# A nanobody against a Corynebacterium ADP-ribosyltransferase

The starting design is a nanobody (VHH) of 119 residues, modelled against an NAD(+)--protein-arginine ADP-ribosyltransferase from Corynebacterium, possibly just one domain of it.

Target sequence: MSDDVGAQQVAEALDMAARHTPLKRDVLMWRGVRNWQAVFGETDLSGLPGLEIDQRRFTAVSTDRSVAEEEFTTFGKAGALLKMTVRKGTPGVWMPANGSQELAYQQEFLVPPGAIMKVIKVEKGELPTIHVELSNE

Starting nanobody: QVKLEESGGGLVQAGRSLRLSCAASEHTSSGIAMGWFRQAPGKERESVAVIILSTGTTSYADSVKGRFTISRDNAKKTLYLQMNSLKPEDTAVYYCAALRFRGGLYASWGQGTQVTVSS

The two are predicted to dock like this:
């Protein structure tokens, strides 16, 4: 019963709180995707550099490359690793990997909607690495 | 799912204080944030205060900033809202919420506690 309206209000509150914790420097982070074609709306890796994608949802990114790689060690032929330069000033909240609140190892940063992901370059291969920049502007 | 129960509401004269409590289930880990929300008659539910569990960072609605304080006792798994200098405009049902992220945002809500501020 905590419906779409309640979920929207909660997301807005978290967004507002995240603005109190922007990154104080550029940070290298990673995100695994199971289908880069769906993420970027393209079918050819060579078409990706220069694309800018508005992030419409909260996006979780990790400082630990191995955590990001584990998200798609399986069967997707369109899997990719996003190597992300998350720019200073990007709002977000730190959280432990796997959602644990023990916080012994904070490895994930949760970015509210509105960030722009810009593709810088692509390293081709069986598991492509797509270099992106994430920023609020 | 986290089970949340609010308490501490009531009728209070303007200018006075109240402290709300929200007891969280012992069987579930907290999410990424907890917060207080309120809904006045004829209005949409609005955020009042949020605390980020990893850093303790707090955020407040402009209408309550400087008067309300959110805090948490991790040992008791209890969330608090200290409400000072209450105004009739603060009259509402107050809800506690716990936020988690797993591929999307999820929220657990309490049943709510009524706060009525008289002139």
């Amino acid at each position: 019963m905590s419906d779409d309206v309640g979920a929207q209000q909660v997301a807005e509150a978290l967004d507002m709180a995240a603005r109190h914790t922007p990154l104080k420097r550029d940070v290298l982070m990673w995100r695994g995707v199971r289908n880069w074609q769906a993420v970027f709306g393209e079918t050819d890796l060579s078409g990706l550099p220069g694309l800018e994608i508005d992030q419409r949802r909260f996006t979780a990114v990790s400082t630990d490359r191995s955590v990001a790689e584990e998200e798609f060690t399986t069967f997707g032929k369109a899997g990719a690793l996003l190597k992300m330069t998350v720019r200073k000033g990007t709002p977000g909240v730190w959280m432990p990997a796997n959602g644990s609140q023990e916080l012994a190892y904070q490895q994930e940063f949760l970015v509210p909607p509105g960030a722009i992901m810009k593709v810088i370059k692509v390293e081709k291969g069986e598991l492509p690495t797509i270099h992106v920049e994430l920023s609020n502007e | 799912q986290v089970k949340l129960e609010e308490s501490g509401g009531g009728l209070v004269q303007a200018g006075r204080s109240l402290r709300l409590s929200c007891a969280a289930s012992e069987h579930t880990s907290s999410g990424i944030a907890m917060g207080w929300f309120r809904q006045a008659p004829g209005k949409e539910r609005e955020s009042v205060a949020v605390i980020i569990l990893s850093t303790g960072t707090t955020s407040y609605a402009d209408s309550v900033k400087g008067r309300f304080t959110i805090s948490r006792d991790n040992a008791k798994k209890t969330l608090y809202l200290q409400m000072n200098s209450l105004k009739p405009e603060d009259t509402a049902v107050y809800y506690c919420a716990a936020l988690r992220f797993r591929g999307g945002l999820y929220a657990s809500w309490g049943q709510g506690t009524q706060v009525t501020v008289s002139s």

Residues are numbered sequentially along each chain, not by an antibody scheme. The nanobody's CDR2, CDR3 and framework lie against a helical stretch of the target that includes Val10, Ala13, Leu14 and Ala17. Its loops also reach a mostly nonpolar patch around the target's Phe58, Ala60, Val93, Met95 and Leu110.

Every structure and binding verdict here comes from computation, not experiment. Each round tests a substitution in the working design, the best one so far.

## Along CDR3

Q: Round 1 tries Arg102Leu in CDR3, where the arginine has no lasting target contact. Does removing the charge matter?

A: Predicted binding is about the same, so the working design stands. Leucine makes no steady contact either, suggesting that this position contributes little.

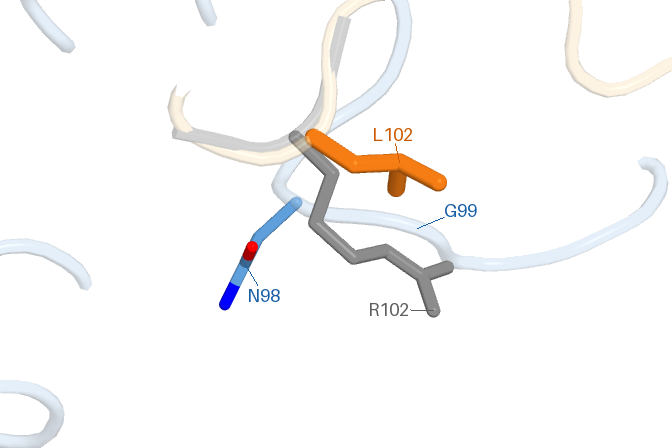
Arg102Leu near the target's Asn98 and Gly99, with the old side chain gray, the new one orange and target residues blue. Only one of the repeated predictions is pictured each time, with dashes for its possible hydrogen bonds; some don't hold up in repeat predictions, and the text doesn't count them.

Q: Leu99 in CDR3 rests on the target's Val10. What does Leu99Asp do in round 2?

A: It is predicted to diminish binding greatly, and leucine stays. The model finds no reliable placement for this variant. Pressing a carboxylate against valine would probably cost it water without offering a polar partner.

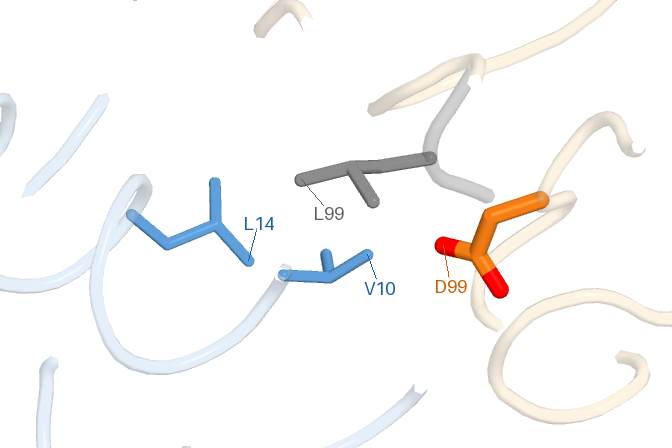
Leu99Asp with the target's Val10 and Leu14.

Q: Phe101 in CDR3 sits against the target's Phe58, Ala60, Met95 and Leu110. How does Phe101Met fare in round 3?

A: The variant is a poorer predicted binder and is dropped. How it docks is uncertain. Methionine is nonpolar too, but its flexible chain may cover this patch less well than a flat ring.

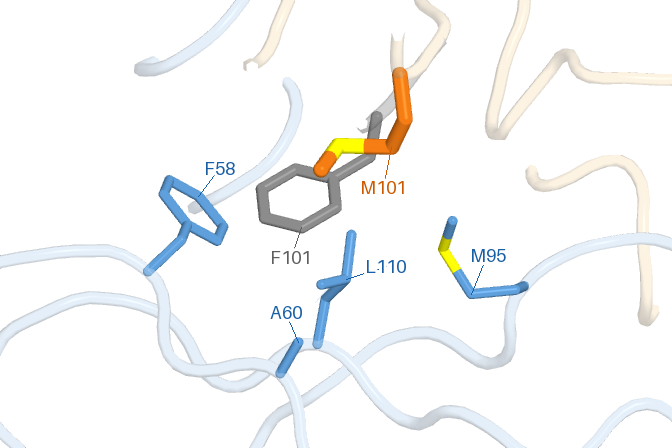
Phe101Met with the target's Phe58, Ala60, Met95 and Leu110.

## CDR2 and binder position 105

Q: Round 4 tests Leu53Trp, at a CDR2 position with no steady hold on the target. What comes of the added bulk?

A: Predicted affinity is essentially unchanged, and leucine stays. Tryptophan finds no lasting partner, and the binder's Val50 loses touch with the target's Ala17 at no evident cost.

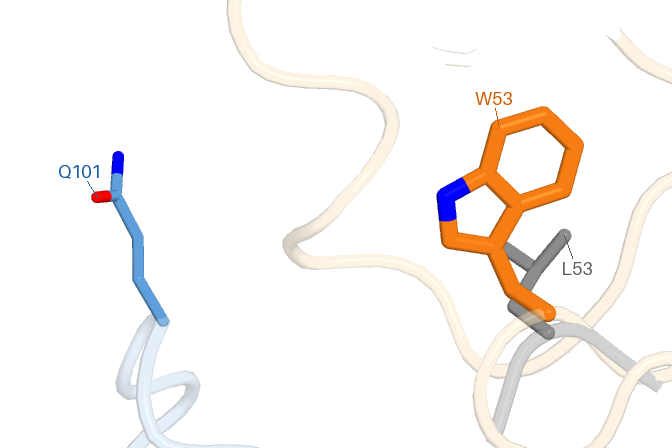
Leu53Trp near the target's Gln101.

Q: Leu105 in CDR3 touches the target's Ala11, Leu14 and Phe58. What happens with Leu105Tyr in round 5?

A: The variant is less likely to bind, by the model, and is set aside. No dependable binding arrangement emerges. A rigid ring with a hydroxyl may fit these nonpolar neighbours poorly.

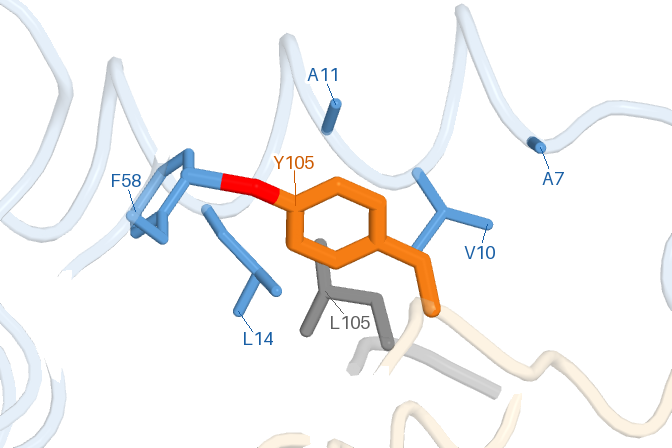
Leu105Tyr with the target's Ala7, Val10, Ala11, Leu14 and Phe58.

Q: Round 6 changes the same leucine, on the same target residues. How does Leu105Asn do?

A: Predicted binding is weaker, so leucine remains. The model cannot settle on a placement. Asparagine is close to leucine in size, but its amide probably finds little to hydrogen-bond with here.

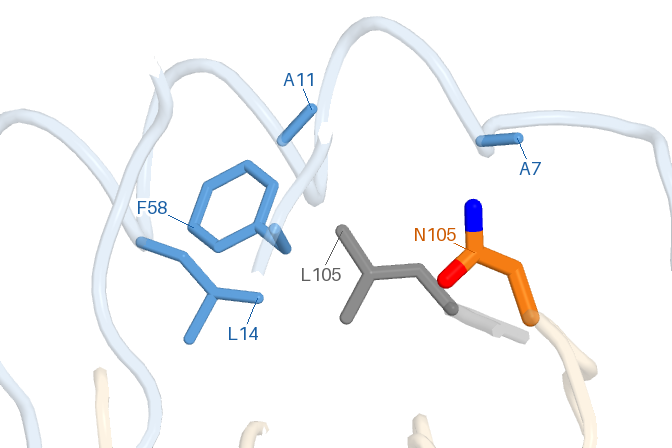
Leu105Asn with the target's Ala7, Ala11, Leu14 and Phe58.

Q: Ser54 in CDR2 hydrogen-bonds to the backbone of the target's Trp94. What does round 7's Ser54Lys bring?

A: Predicted affinity holds about level, and serine stays. Lysine lies against Trp94 without the hydrogen bond, while the binder's Val50 loses the target's Ala17. The new packing may compensate, or the bond may matter little.

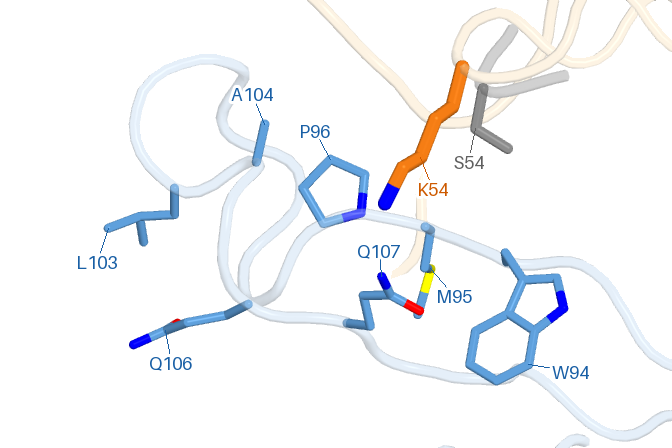
Ser54Lys with target residues including Trp94, Met95 and Pro96.

## CDR1, CDR2 and the strand patch

Q: Gly31 in CDR1 has no regular contact with the target. What is the effect of Gly31Ser in round 8?

A: It is predicted to boost binding and joins the working design. Serine has no steady contact either, so contacts do not explain the gain. It might restrict the loop's flexibility.

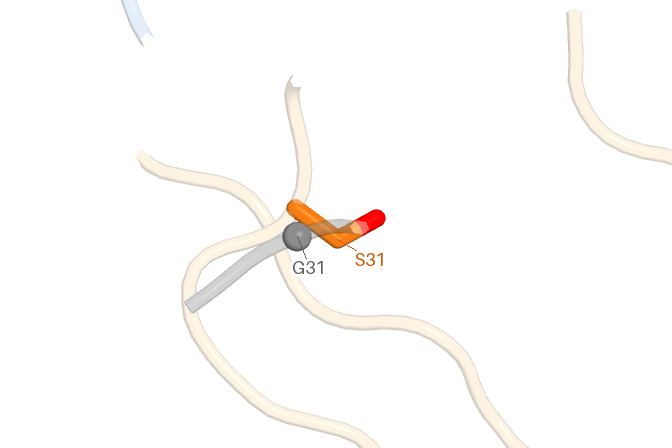
Gly31Ser, with no target residue close enough to be drawn.

Q: Round 9 tries Phe101Trp, replacing the CDR3 ring that meets the target's Phe58, Ala60, Met95 and Leu110. How does it compare?

A: Predicted affinity is higher, and Trp101 is carried forward. It touches the same residues, so the likely benefit is a broader ring covering them more fully.

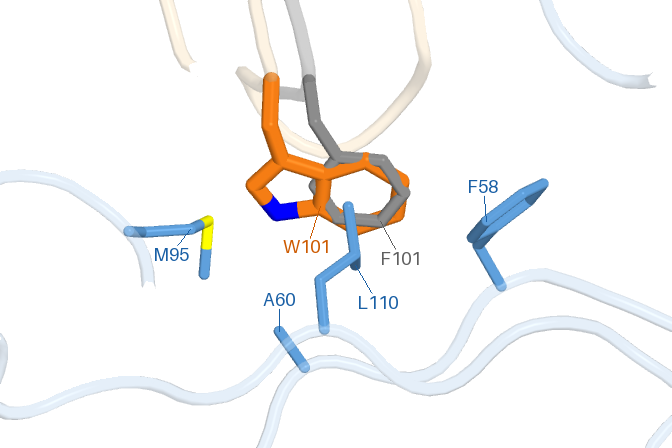
Phe101Trp with the target's Phe58, Ala60, Met95 and Leu110.

Q: Ile52 in CDR2 contacts the target's Ala17 and Val93. What follows from Ile52Met in round 10?

A: Predicted binding is far weaker, and isoleucine stays. Methionine keeps both partners and adds the target's Leu14. The binder's Ser29 gains a backbone-to-backbone hydrogen bond with the target's Gln101, and its Ser59 meets the target's Met16, while its Val50 loses Ala17. These contacts do not explain the drop, though an unbranched, flexible chain may seat poorly.

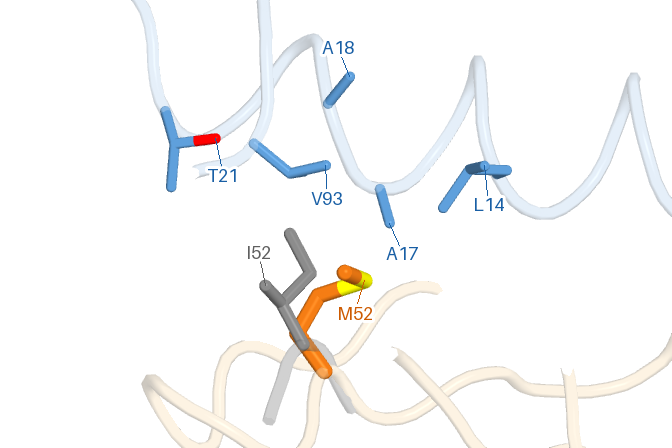
Ile52Met with the target's Leu14, Ala17, Ala18, Thr21 and Val93.

Q: Round 11 puts a charge on CDR2's Leu53, which lacks a steady partner. Does Leu53Lys make a difference?

A: The variant is about as likely to bind, by the model, and is not adopted. Like leucine and tryptophan, lysine forms no lasting contact, which may explain this position's tolerance.

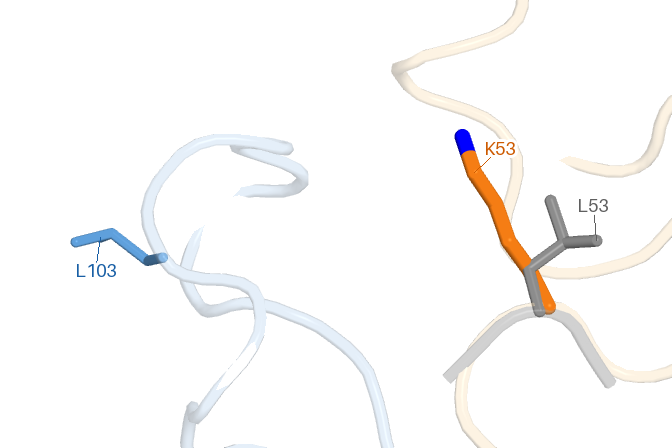
Leu53Lys near the target's Leu103.

Q: The binder's Trp101 covers the target's Phe58, Ala60, Met95 and Leu110. How does Trp101Tyr do in round 12?

A: It gives a poorer predicted binder, so tryptophan remains. Tyrosine loses Phe58 but keeps the rest, and the binder's Val50 picks up the target's Ala13. The smaller, hydroxyl-bearing ring probably covers this nonpolar patch less well.

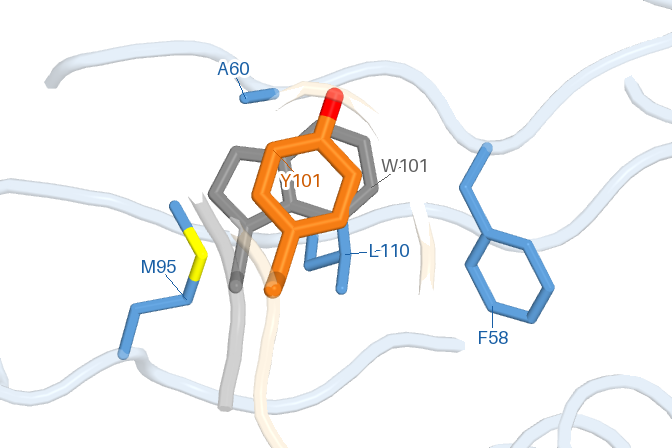
Trp101Tyr with the target's Phe58, Ala60, Met95 and Leu110.

Q: Ser29 in CDR1 makes no consistent target contact. What does Ser29Gly change in round 13?

A: Predicted binding hardly moves, and serine is kept. Glycine also has no steady partner, so this side chain seems to contribute little.

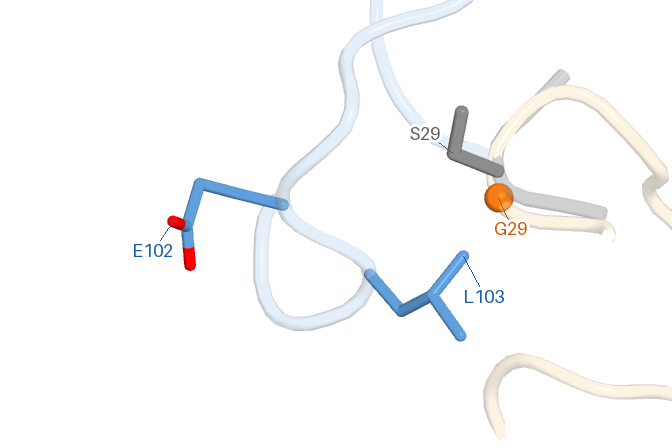
Ser29Gly near the target's Glu102 and Leu103.

## Beside the target's helix

Q: Round 14 tests Leu105Trp, where the binder's leucine meets the target's Ala11, Leu14 and Phe58. What does the extra size do?

A: Predicted affinity is lower, and leucine stays. Tryptophan keeps those partners and adds the target's Val10 and Leu110. However, the binder's Phe37, Val50 and Trp101 lose the target's Ala13, Ala17 and Ala60, respectively. The large ring may wedge the surfaces apart.

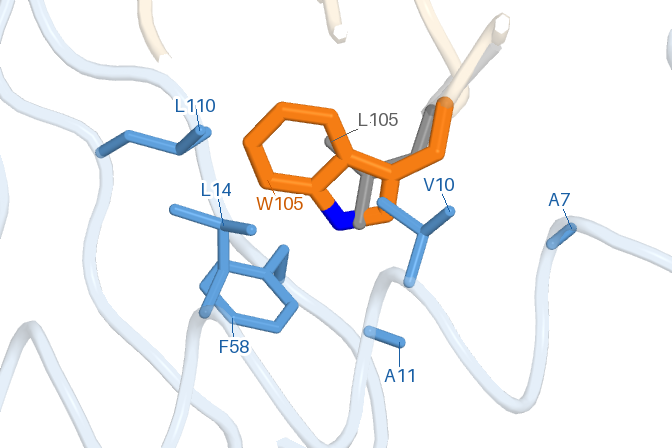
Leu105Trp with the target's Ala7, Val10, Ala11, Leu14, Phe58 and Leu110.

Q: The binder's Ile52 lies against the target's Ala17 and Val93. How does Ile52Leu fare in round 15?

A: Predicted binding is stronger, and Leu52 enters the working design. Its partners are unchanged, so any explanation is tentative. Moving the branch outward may improve the fit without adding methionine's length and flexibility.

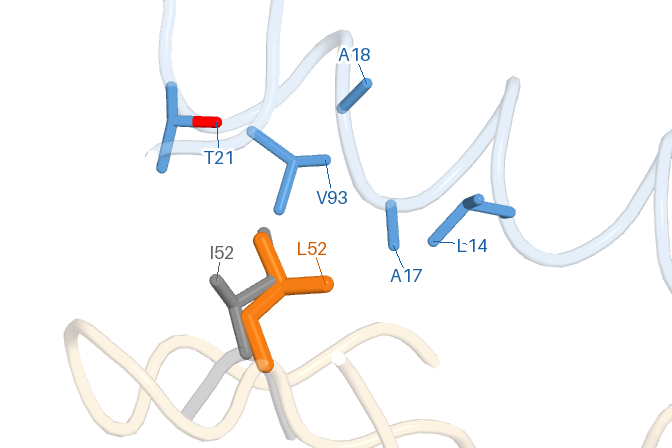
Ile52Leu with the target's Leu14, Ala17, Ala18, Thr21 and Val93.

Q: The binder's Leu99 now touches the target's Val10 and Leu14. What does Leu99Phe do in round 16?

A: Predicted affinity is much the same, so leucine is retained. Phenylalanine adds the target's Ala13, and the binder's Arg45 gains a backbone hydrogen bond to the target's Gln9. Set beside aspartate's result, this suggests that nonpolar character matters more here than exact shape.

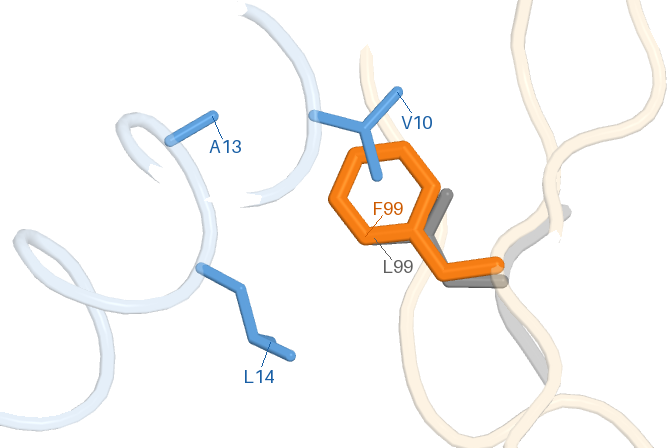
Leu99Phe with the target's Val10, Ala13 and Leu14.

Q: The binder's Leu105 now rests on the target's Val10, Ala11 and Leu14. How does Leu105Asn behave in this setting, in round 17?

A: It is predicted to diminish binding sharply and is discarded. Asparagine holds only Ala11. The binder's Ser54 loses its hydrogen bond to the target's Trp94, and its Trp101 loses Ala60, although its Ser59 gains Met16. Losing nonpolar packing here probably unsettles the wider interface.

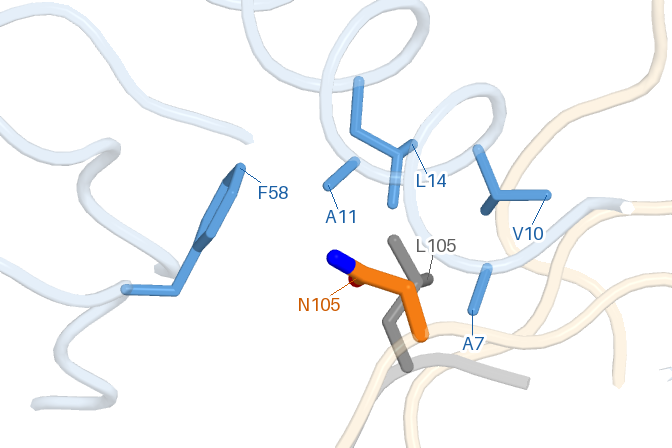
Leu105Asn with the target's Ala7, Val10, Ala11, Leu14 and Phe58.

## The whole interface

The best design carries Gly31Ser, Ile52Leu and Phe101Trp. It is a far better predicted binder than the start, though confidence in its modelled interface is only moderate.

Final nanobody: QVKLEESGGGLVQAGRSLRLSCAASEHTSSSIAMGWFRQAPGKERESVAVILLSTGTTSYADSVKGRFTISRDNAKKTLYLQMNSLKPEDTAVYYCAALRWRGGLYASWGQGTQVTVSS

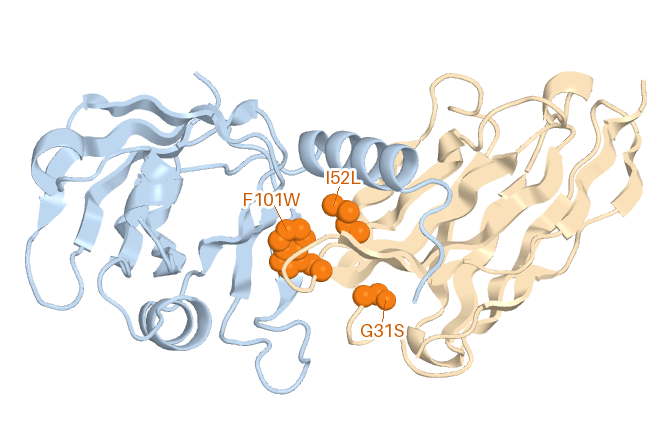
The final complex, with the target pale blue, the binder pale orange and side chains that differ from the start as orange spheres.

The predictions favor a largely nonpolar, closely fitted surface. At binder position 101, they prefer tryptophan to phenylalanine, tyrosine or methionine for covering the target's Phe58, Ala60, Met95 and Leu110. Against the helix, they favor leucine at binder positions 52 and 105, and leucine or phenylalanine at 99. Binder residues Ile32, Phe37 and Trp109 also pack against the target but are untested.

Away from this core, the model prefers serine to glycine at binder position 31 and tolerates the substitutions tried at 29, 53, 54 and 102. It disfavors aspartate at 99, methionine at 52, and asparagine or the bulky tyrosine and tryptophan at 105. On this target, extra contacts alone do not make predicted binding stronger.